The target is GldH, a gliding motility lipoprotein from Alistipes. The site is a stretch of beta strands and adjoining loops, where hydrophobic side chains lie among arginines and acidic residues.

Target sequence: MSPHGAAVTDVNASGWGTPAAIVFTNTDTTTLRDMDLFLRYDDRMDEDTLTVRIAVVTPDSLRHEEAFRLALPAAHTPAALSREADLPYRRRIRFARTGDYCITVTPGRPVKGVEAVGINIVKSE

Starting minibinder, 65 residues: MKIDIKDDTLKFLGKNNEPLFPQPLEEMSFEVVKSTIEMAKKENIPLSKEAEKFFKEFEEKYLNN

Predicted structure:
């Protein structure tokens, strides 16, 4: 996994239920960053939303977890192939401590059709 | 941890009121505001007066139950 930026992990498309984790090592407490969630999924994912739990543990061991509902893009043209989505989560976040932030994404229930999960943390424009 | 809103910015505050995750309100989607409110309730995160007002107004307008 990259110490900063995107991490994508393959998950079991027959049933994803395990946490997908990254470690973001922050060395700059002033830079604003955007966090996006990445999903690759196929037509077995038959809901238009997916709720995940996103947990963050800060370098000073503060933990919080939020349930976040993802709106999956509608398929206007039928396709049997996988789709990829970059889903905005939080924008212009300042990571105000140096050190390792451990961020995990866990589905609220086992889901079929999700092939890969990731978190992108990039410098804000 | 504490949540404050100041200067149109939502801030998660750590020890000594150090901001952990400041984010401008205009950059928060409906789902981000909703998830933030739900997290604050579930984890009993203290809110400043300004954050409490904003969350209450948002709930009344958009999240009635």
């Amino acid at each position: 996994m990259s110490p900063h930026g995107a991490a994508v992990t393959d998950v079991n498309a027959s049933g994803w239920g395990t946490p997908a984790a990254i470690v973001f090592t922050n060395t700059d407490t002033t830079t604003l960053r955007d966090m996006d969630l990445f999903l690759r999924y196929d037509d077995r994912m038959d809901e238009d939303t997916l709720t995940v739990r996103i947990a963050v543990v800060t370098p000073d061991s503060l933990r919080h977890e939020e349930a976040f509902r993802l709106a999956l893009p509608a398929a206007h043209t039928p396709a049997a192939l996988s789709r990829e989505a970059d889903l905005p989560y939080r924008r212009r976040i300042r990571f105000a401590r140096t050190g390792d932030y451990c961020i995990t994404v866990t589905p609220g229930r086992p889901v079929k059709g999700v092939e890969a999960v990731g978190i992108n943390i990039v410098k804000s424009e | 941890m504490k949540i404050d809103i100041k200067d149109d910015t939502l801030k998660f505050l750590g020890k000594n009121n150090e901001p952990l995750f400041p984010q401008p309100l205009e950059e928060m989607s409906f789902e981000v505001v909703k998830s933030t409110i739900e997290m604050a309730k579930k984890e009993n995160i203290p809110l400043s007066k300004e954050a409490e007002k904003f969350f209450k107004e948002f709930e009344e307008k958009y999240l009635n139950n």

All structures and binding outcomes here are computed, not measured. Each design is made from, and compared with, the best one so far, called the parent.

Should the F21Y+Q23R+E38R+E43A design bind worse than the parent?

Prediction: Yes, worse. In the parent, binder Phe21 rests against target Ile93, Phe95 and Tyr101, and binder Gln23 hydrogen-bonds to target Arg90. The variant has no reliable pose, but a buried hydroxyl or an arginine facing Arg90 could be costly.

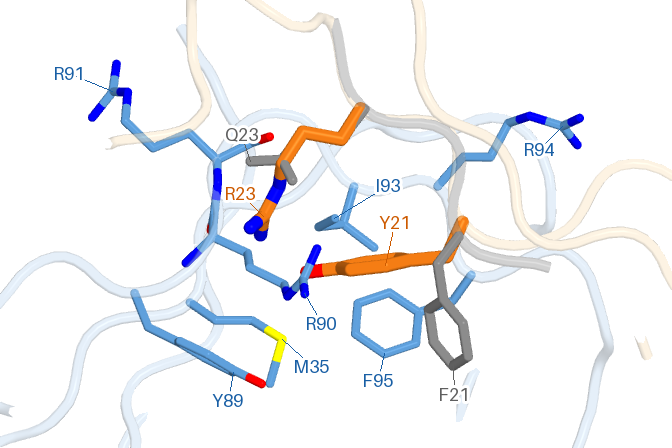
F21Y and Q23R on the parent's pose, with old side chains gray, new ones orange, and target residues including Arg90, Ile93 and Phe95 blue. Dashes in these pictures mark polar contacts in a single prediction; the description keeps to bonds found in a majority of the models.

What would you expect from L20F+Q23E+P24Y+T36Y?

Prediction: Weaker binding, likely. The parent's Gln23 and Thr36 both hydrogen-bond to target Arg90, and its Pro24 lies against target Arg92. The new aromatic rings may crowd this region, though no dependable pose shows it.

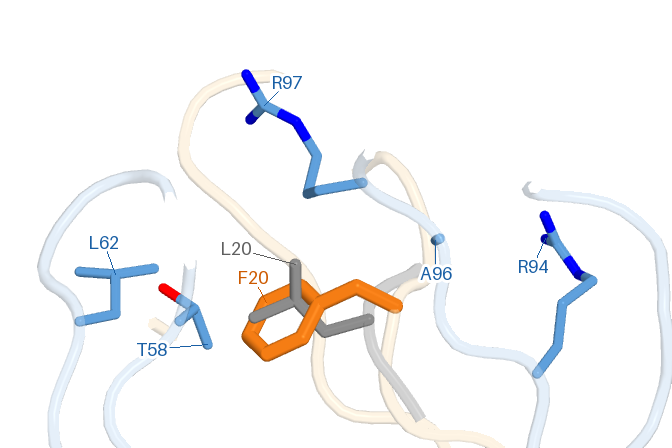
L20F on the parent's pose, near target Thr58, Leu62 and Ala96.

Would E18F+V32I be predicted to bind better or worse than the parent?

Prediction: Worse. Binder loop residue Glu18 forms a salt bridge with target Arg97, which phenylalanine cannot do. Isoleucine may also be too large where binder Val32 meets target Phe68 and Arg90. The new contacts are uncertain.

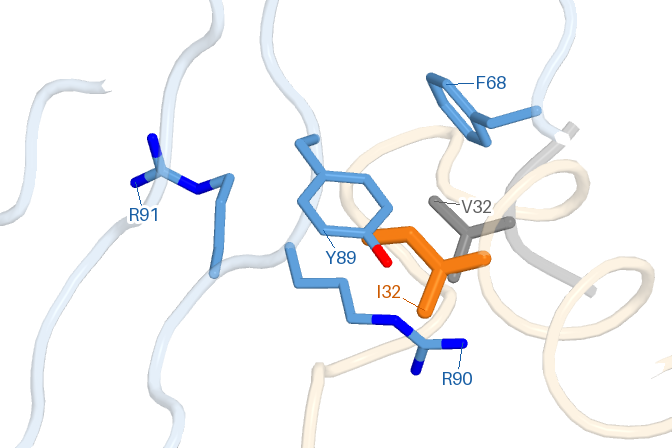
V32I on the parent's pose, near target Phe68 and Arg90.

Should L20F+F21N bind less well than the parent?

Prediction: Yes, less well. On the binder's interface strand, Leu20 touches target Leu62, and Phe21 covers the patch around target Phe95. The variant cannot be placed reliably, but small, polar asparagine seems poorly suited to that hydrophobic surface.

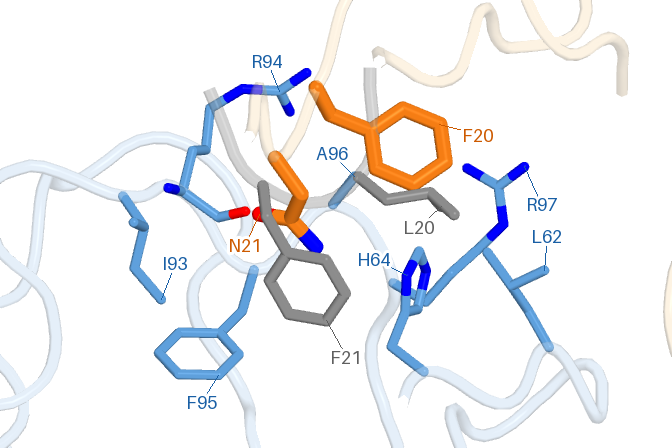
F21N and L20F with target Leu62, Ile93 and Phe95.

What is the expected effect of P19D+T36F?

Prediction: Probably weaker binding. Binder Pro19 only grazes the target, whereas Thr36, on the binder's helix, hydrogen-bonds to target Arg90. Losing that hydroxyl is a plausible cause, although the variant's pose is unresolved.

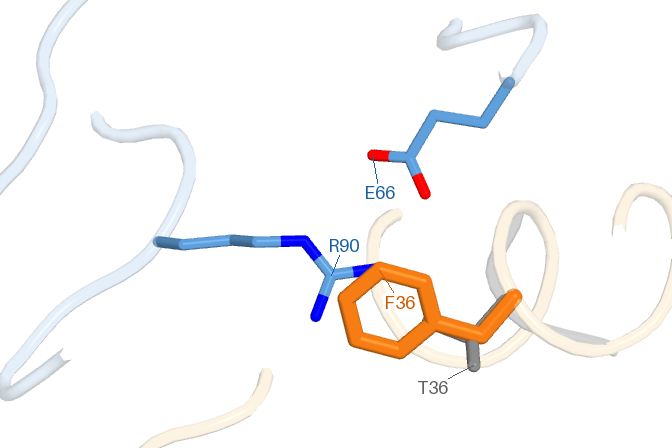
T36F on the parent's pose, beside target Glu66 and Arg90.

Is F21M+E31M expected to bind better or worse than the parent?

Prediction: Worse. Methionine keeps binder position 21 hydrophobic, but at 31 it cannot make glutamate's salt bridge to target Arg69. With no trustworthy pose, this design alone cannot tell us which change matters.

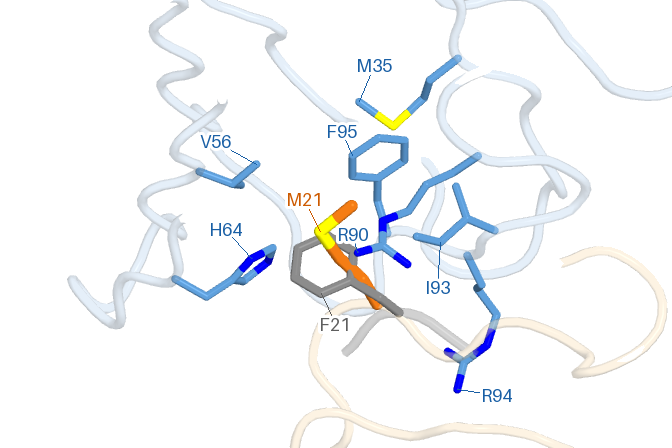
F21M with target Val56, Ile93 and Phe95.

Should M1D+S35E weaken binding relative to the parent?

Prediction: Yes, it should. Binder Met1 leans on target His64, and binder Ser35 on target Glu66 and Phe68. No clear pose emerges, but a glutamate beside Glu66 could bring both repulsion and crowding.

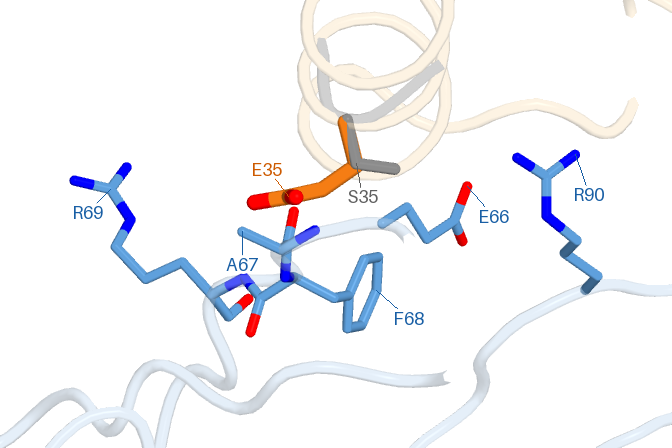
S35E on the parent's pose, near target Glu66 and Phe68.

What would you expect if Q23M+K34M+S35V+T36R were applied?

Prediction: Weaker binding, likely. Replacing binder Lys34 removes a positive charge near target Arg69. However, binder positions 23 and 36 give up the groups that hydrogen-bond to target Arg90, and the new Arg36 may repel it. The binder's placement is uncertain.

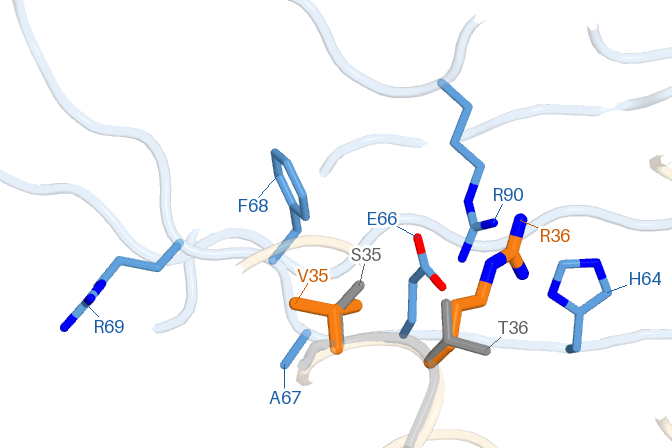
S35V and T36R on the parent's pose, near target Glu66, Phe68 and Arg90.

Would L20I+F21M be predicted to bind better or worse than the parent?

Prediction: Far better, and this design becomes the parent. Binder Ile20 keeps the backbone hydrogen bond to target Ala96, touches target Thr58 instead of Leu62, and adds a backbone bond to target Tyr101. Binder Met21 nestles against target Ile93, Phe95 and Tyr101. Its flexibility may let the strand settle more closely, which would implicate E31M in the earlier F21M+E31M loss.

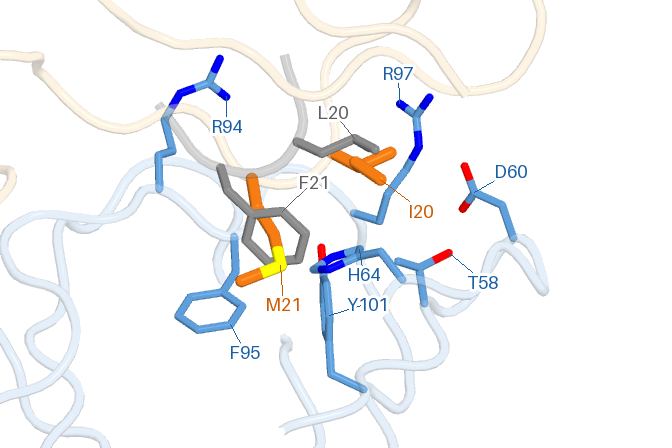
F21M and L20I with target Thr58, Phe95 and Tyr101.

Should I20V+E31F bind worse than this parent?

Prediction: Yes, far worse. Valine shortens the binder side chain that reaches target Thr58, and phenylalanine removes the salt bridge to target Arg69. Either could matter, and there is no reliable pose to separate them.

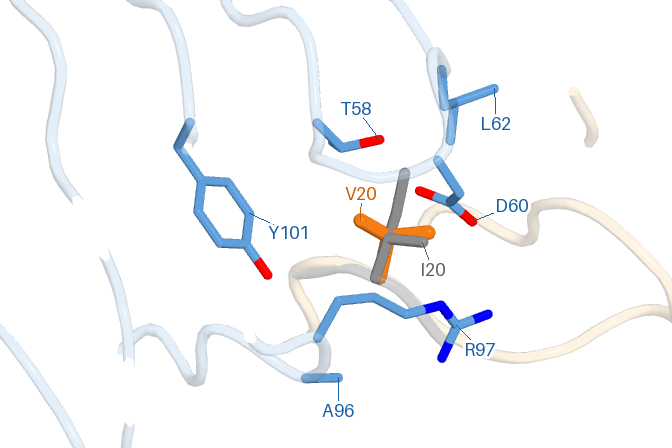
I20V with target Thr58, Ala96 and Tyr101.

What would you expect from I20V+M28R+K34R+E43D?

Prediction: Much weaker binding, with no settled pose. Valine again trims binder position 20. Arginine replaces binder Met28, which skims target Arg90, so repulsion is possible. Aspartate may also be too short to keep binder Glu43's hydrogen bond to the backbone of target Glu65.

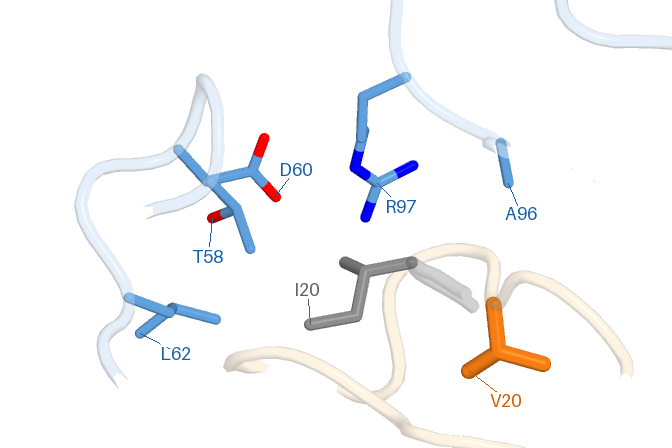
I20V on the parent's pose, near target Thr58, Leu62 and Ala96.

Is P22K+E27A expected to bind better or worse than the parent?

Prediction: Far better, and both substitutions carry forward. The contacts do not explain this. Binder Lys22 keeps the backbone hydrogen bond with target Arg94 but brings a like charge close to it. Binder Ala27, in a loop, still touches target Arg91 and Arg92 but loses the salt bridges to them.

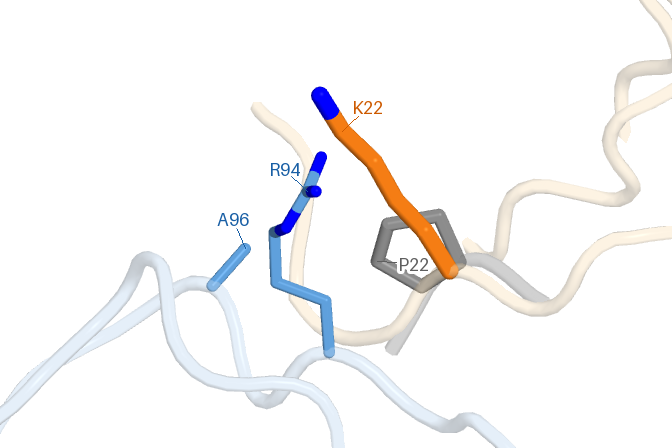
P22K with target Arg94 and Ala96.

Should K11Y+N16K+I20L+K22S bind worse than the parent?

Prediction: No, better, so it becomes the parent. Binder Ser22 replaces the like charge beside target Arg94 with a hydrogen bond. Binder Leu20 keeps isoleucine's contacts and also reaches target Asp60 and Leu62. These seem the likeliest contributors, since binder Tyr11 only brushes the target and Lys16 makes no lasting contact.

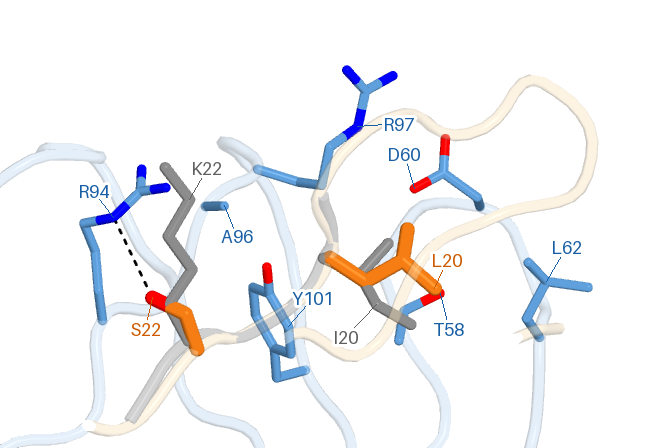
I20L and K22S with target Asp60, Leu62 and Arg94.

What is the expected effect of E31R+E43D?

Prediction: Probably weaker binding. Binder Arg31 finds target Leu70 and the backbone of Pro88, but the salt bridge to target Arg69 is gone. Binder Asp43 no longer reaches target His64 or Glu65. The new contacts apparently do not repay these losses.

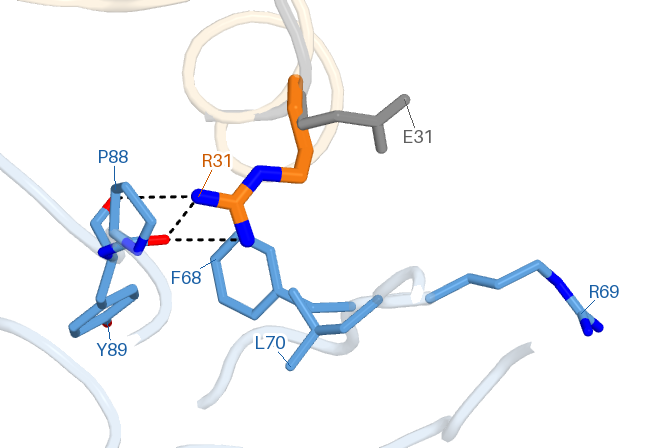
E31R with target Arg69, Leu70 and Pro88.

Would L20F+S35E be predicted to bind better or worse than the parent?

Prediction: Worse. Binder Phe20 keeps the backbone bonds but trades target Asp60 and Arg97 for His64. Binder Glu35 loses serine's hydrogen bond to target Glu66 and its contact with Phe68, touching Ala67 instead. A longer, acidic side chain probably fits poorly there.

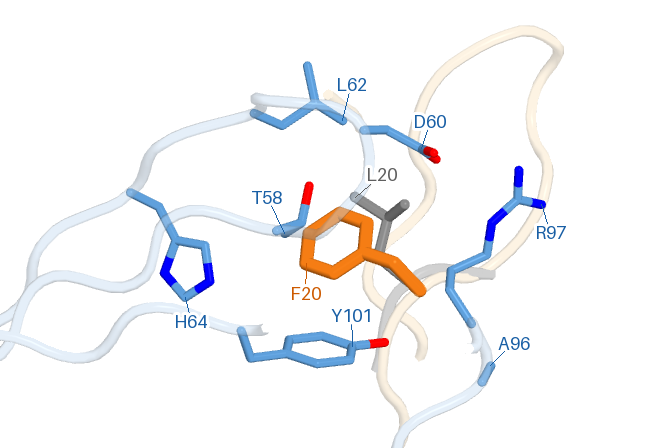
L20F with target Thr58, Leu62 and His64.

Should A27D+S35N bind less well than the parent?

Prediction: Yes, less well. Binder Asp27 gains a salt bridge to target Arg92. Binder Asn35 hydrogen-bonds to the backbone of target Ala67 instead of to Glu66, and leaves target Phe68. Losing serine's fit may be the cost, or an acid at 27 may be unfavorable despite its salt bridge.

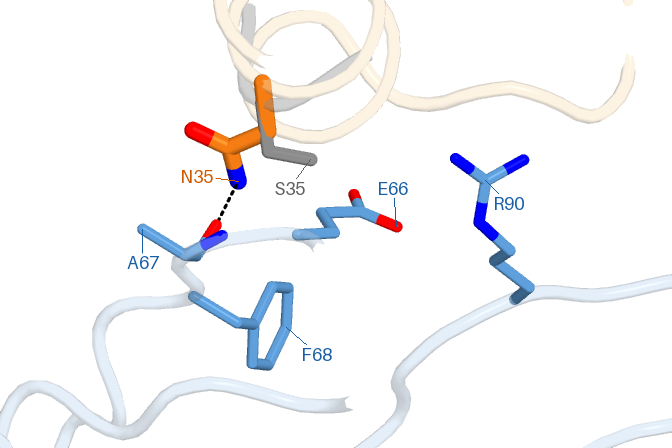
S35N with target Glu66, Ala67 and Phe68.

What would you expect if S22D+E43T were applied?

Prediction: Roughly unchanged binding, so the parent stays. Binder Asp22 forms a salt bridge with target Arg94, while binder Thr43 loses glutamate's contacts with target His64 and Glu65. The effects may cancel, or both may be small.

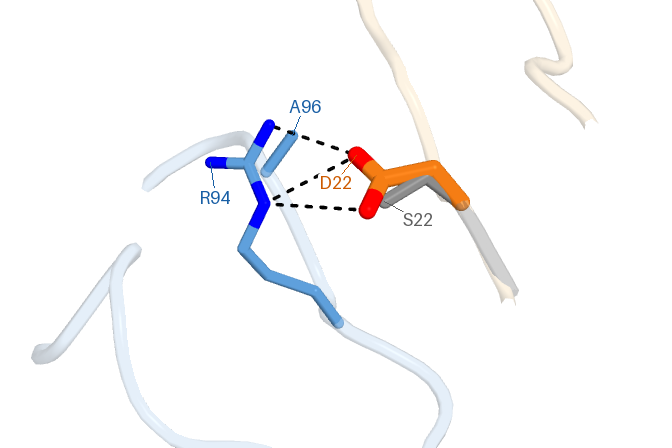
S22D with target Arg94 and Ala96.

The best design overall comes from the K11Y+N16K+I20L+K22S step and is predicted to bind far better than the start. With leucine back at 20, its net substitutions are K11Y+N16K+F21M+P22S+E27A.

Final sequence: MKIDIKDDTLYFLGKKNEPLMSQPLEAMSFEVVKSTIEMAKKENIPLSKEAEKFFKEFEEKYLNN

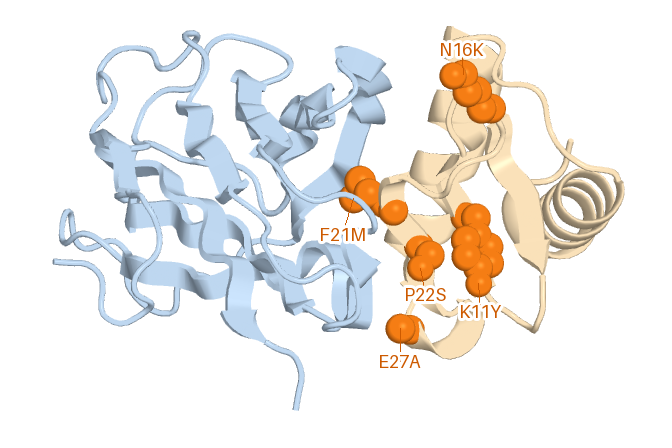
The final complex, with the target pale blue, the binder pale orange and side chains that differ from the start as orange spheres.

No substitution appears alone, so preferences at single positions are inferences. On the binder's strand, the predictions favor backbone pairing with target Arg94 and Ala96, supported by leucine or isoleucine at 20 and methionine at 21 against target Phe95 and Tyr101. Position 22 suits a small polar partner for target Arg94, serine or perhaps aspartate. Alanine is enough at loop position 27, even beside the target's arginines.

On the binder's helix, the predictions favor Glu31 opposite target Arg69 and a small Ser35 beside target Glu66. Binder Thr36 joins the strand's Gln23 in hydrogen-bonding to target Arg90, while binder Val32 and Met39 supply nonpolar contact. At 43, glutamate reaches the target where shorter side chains do not, though it may be dispensable.

The changes to avoid are those found only in designs predicted to bind worse: phenylalanine or valine at 20, bulkier side chains at 35 or 36, and replacement of binder Gln23 or Glu31.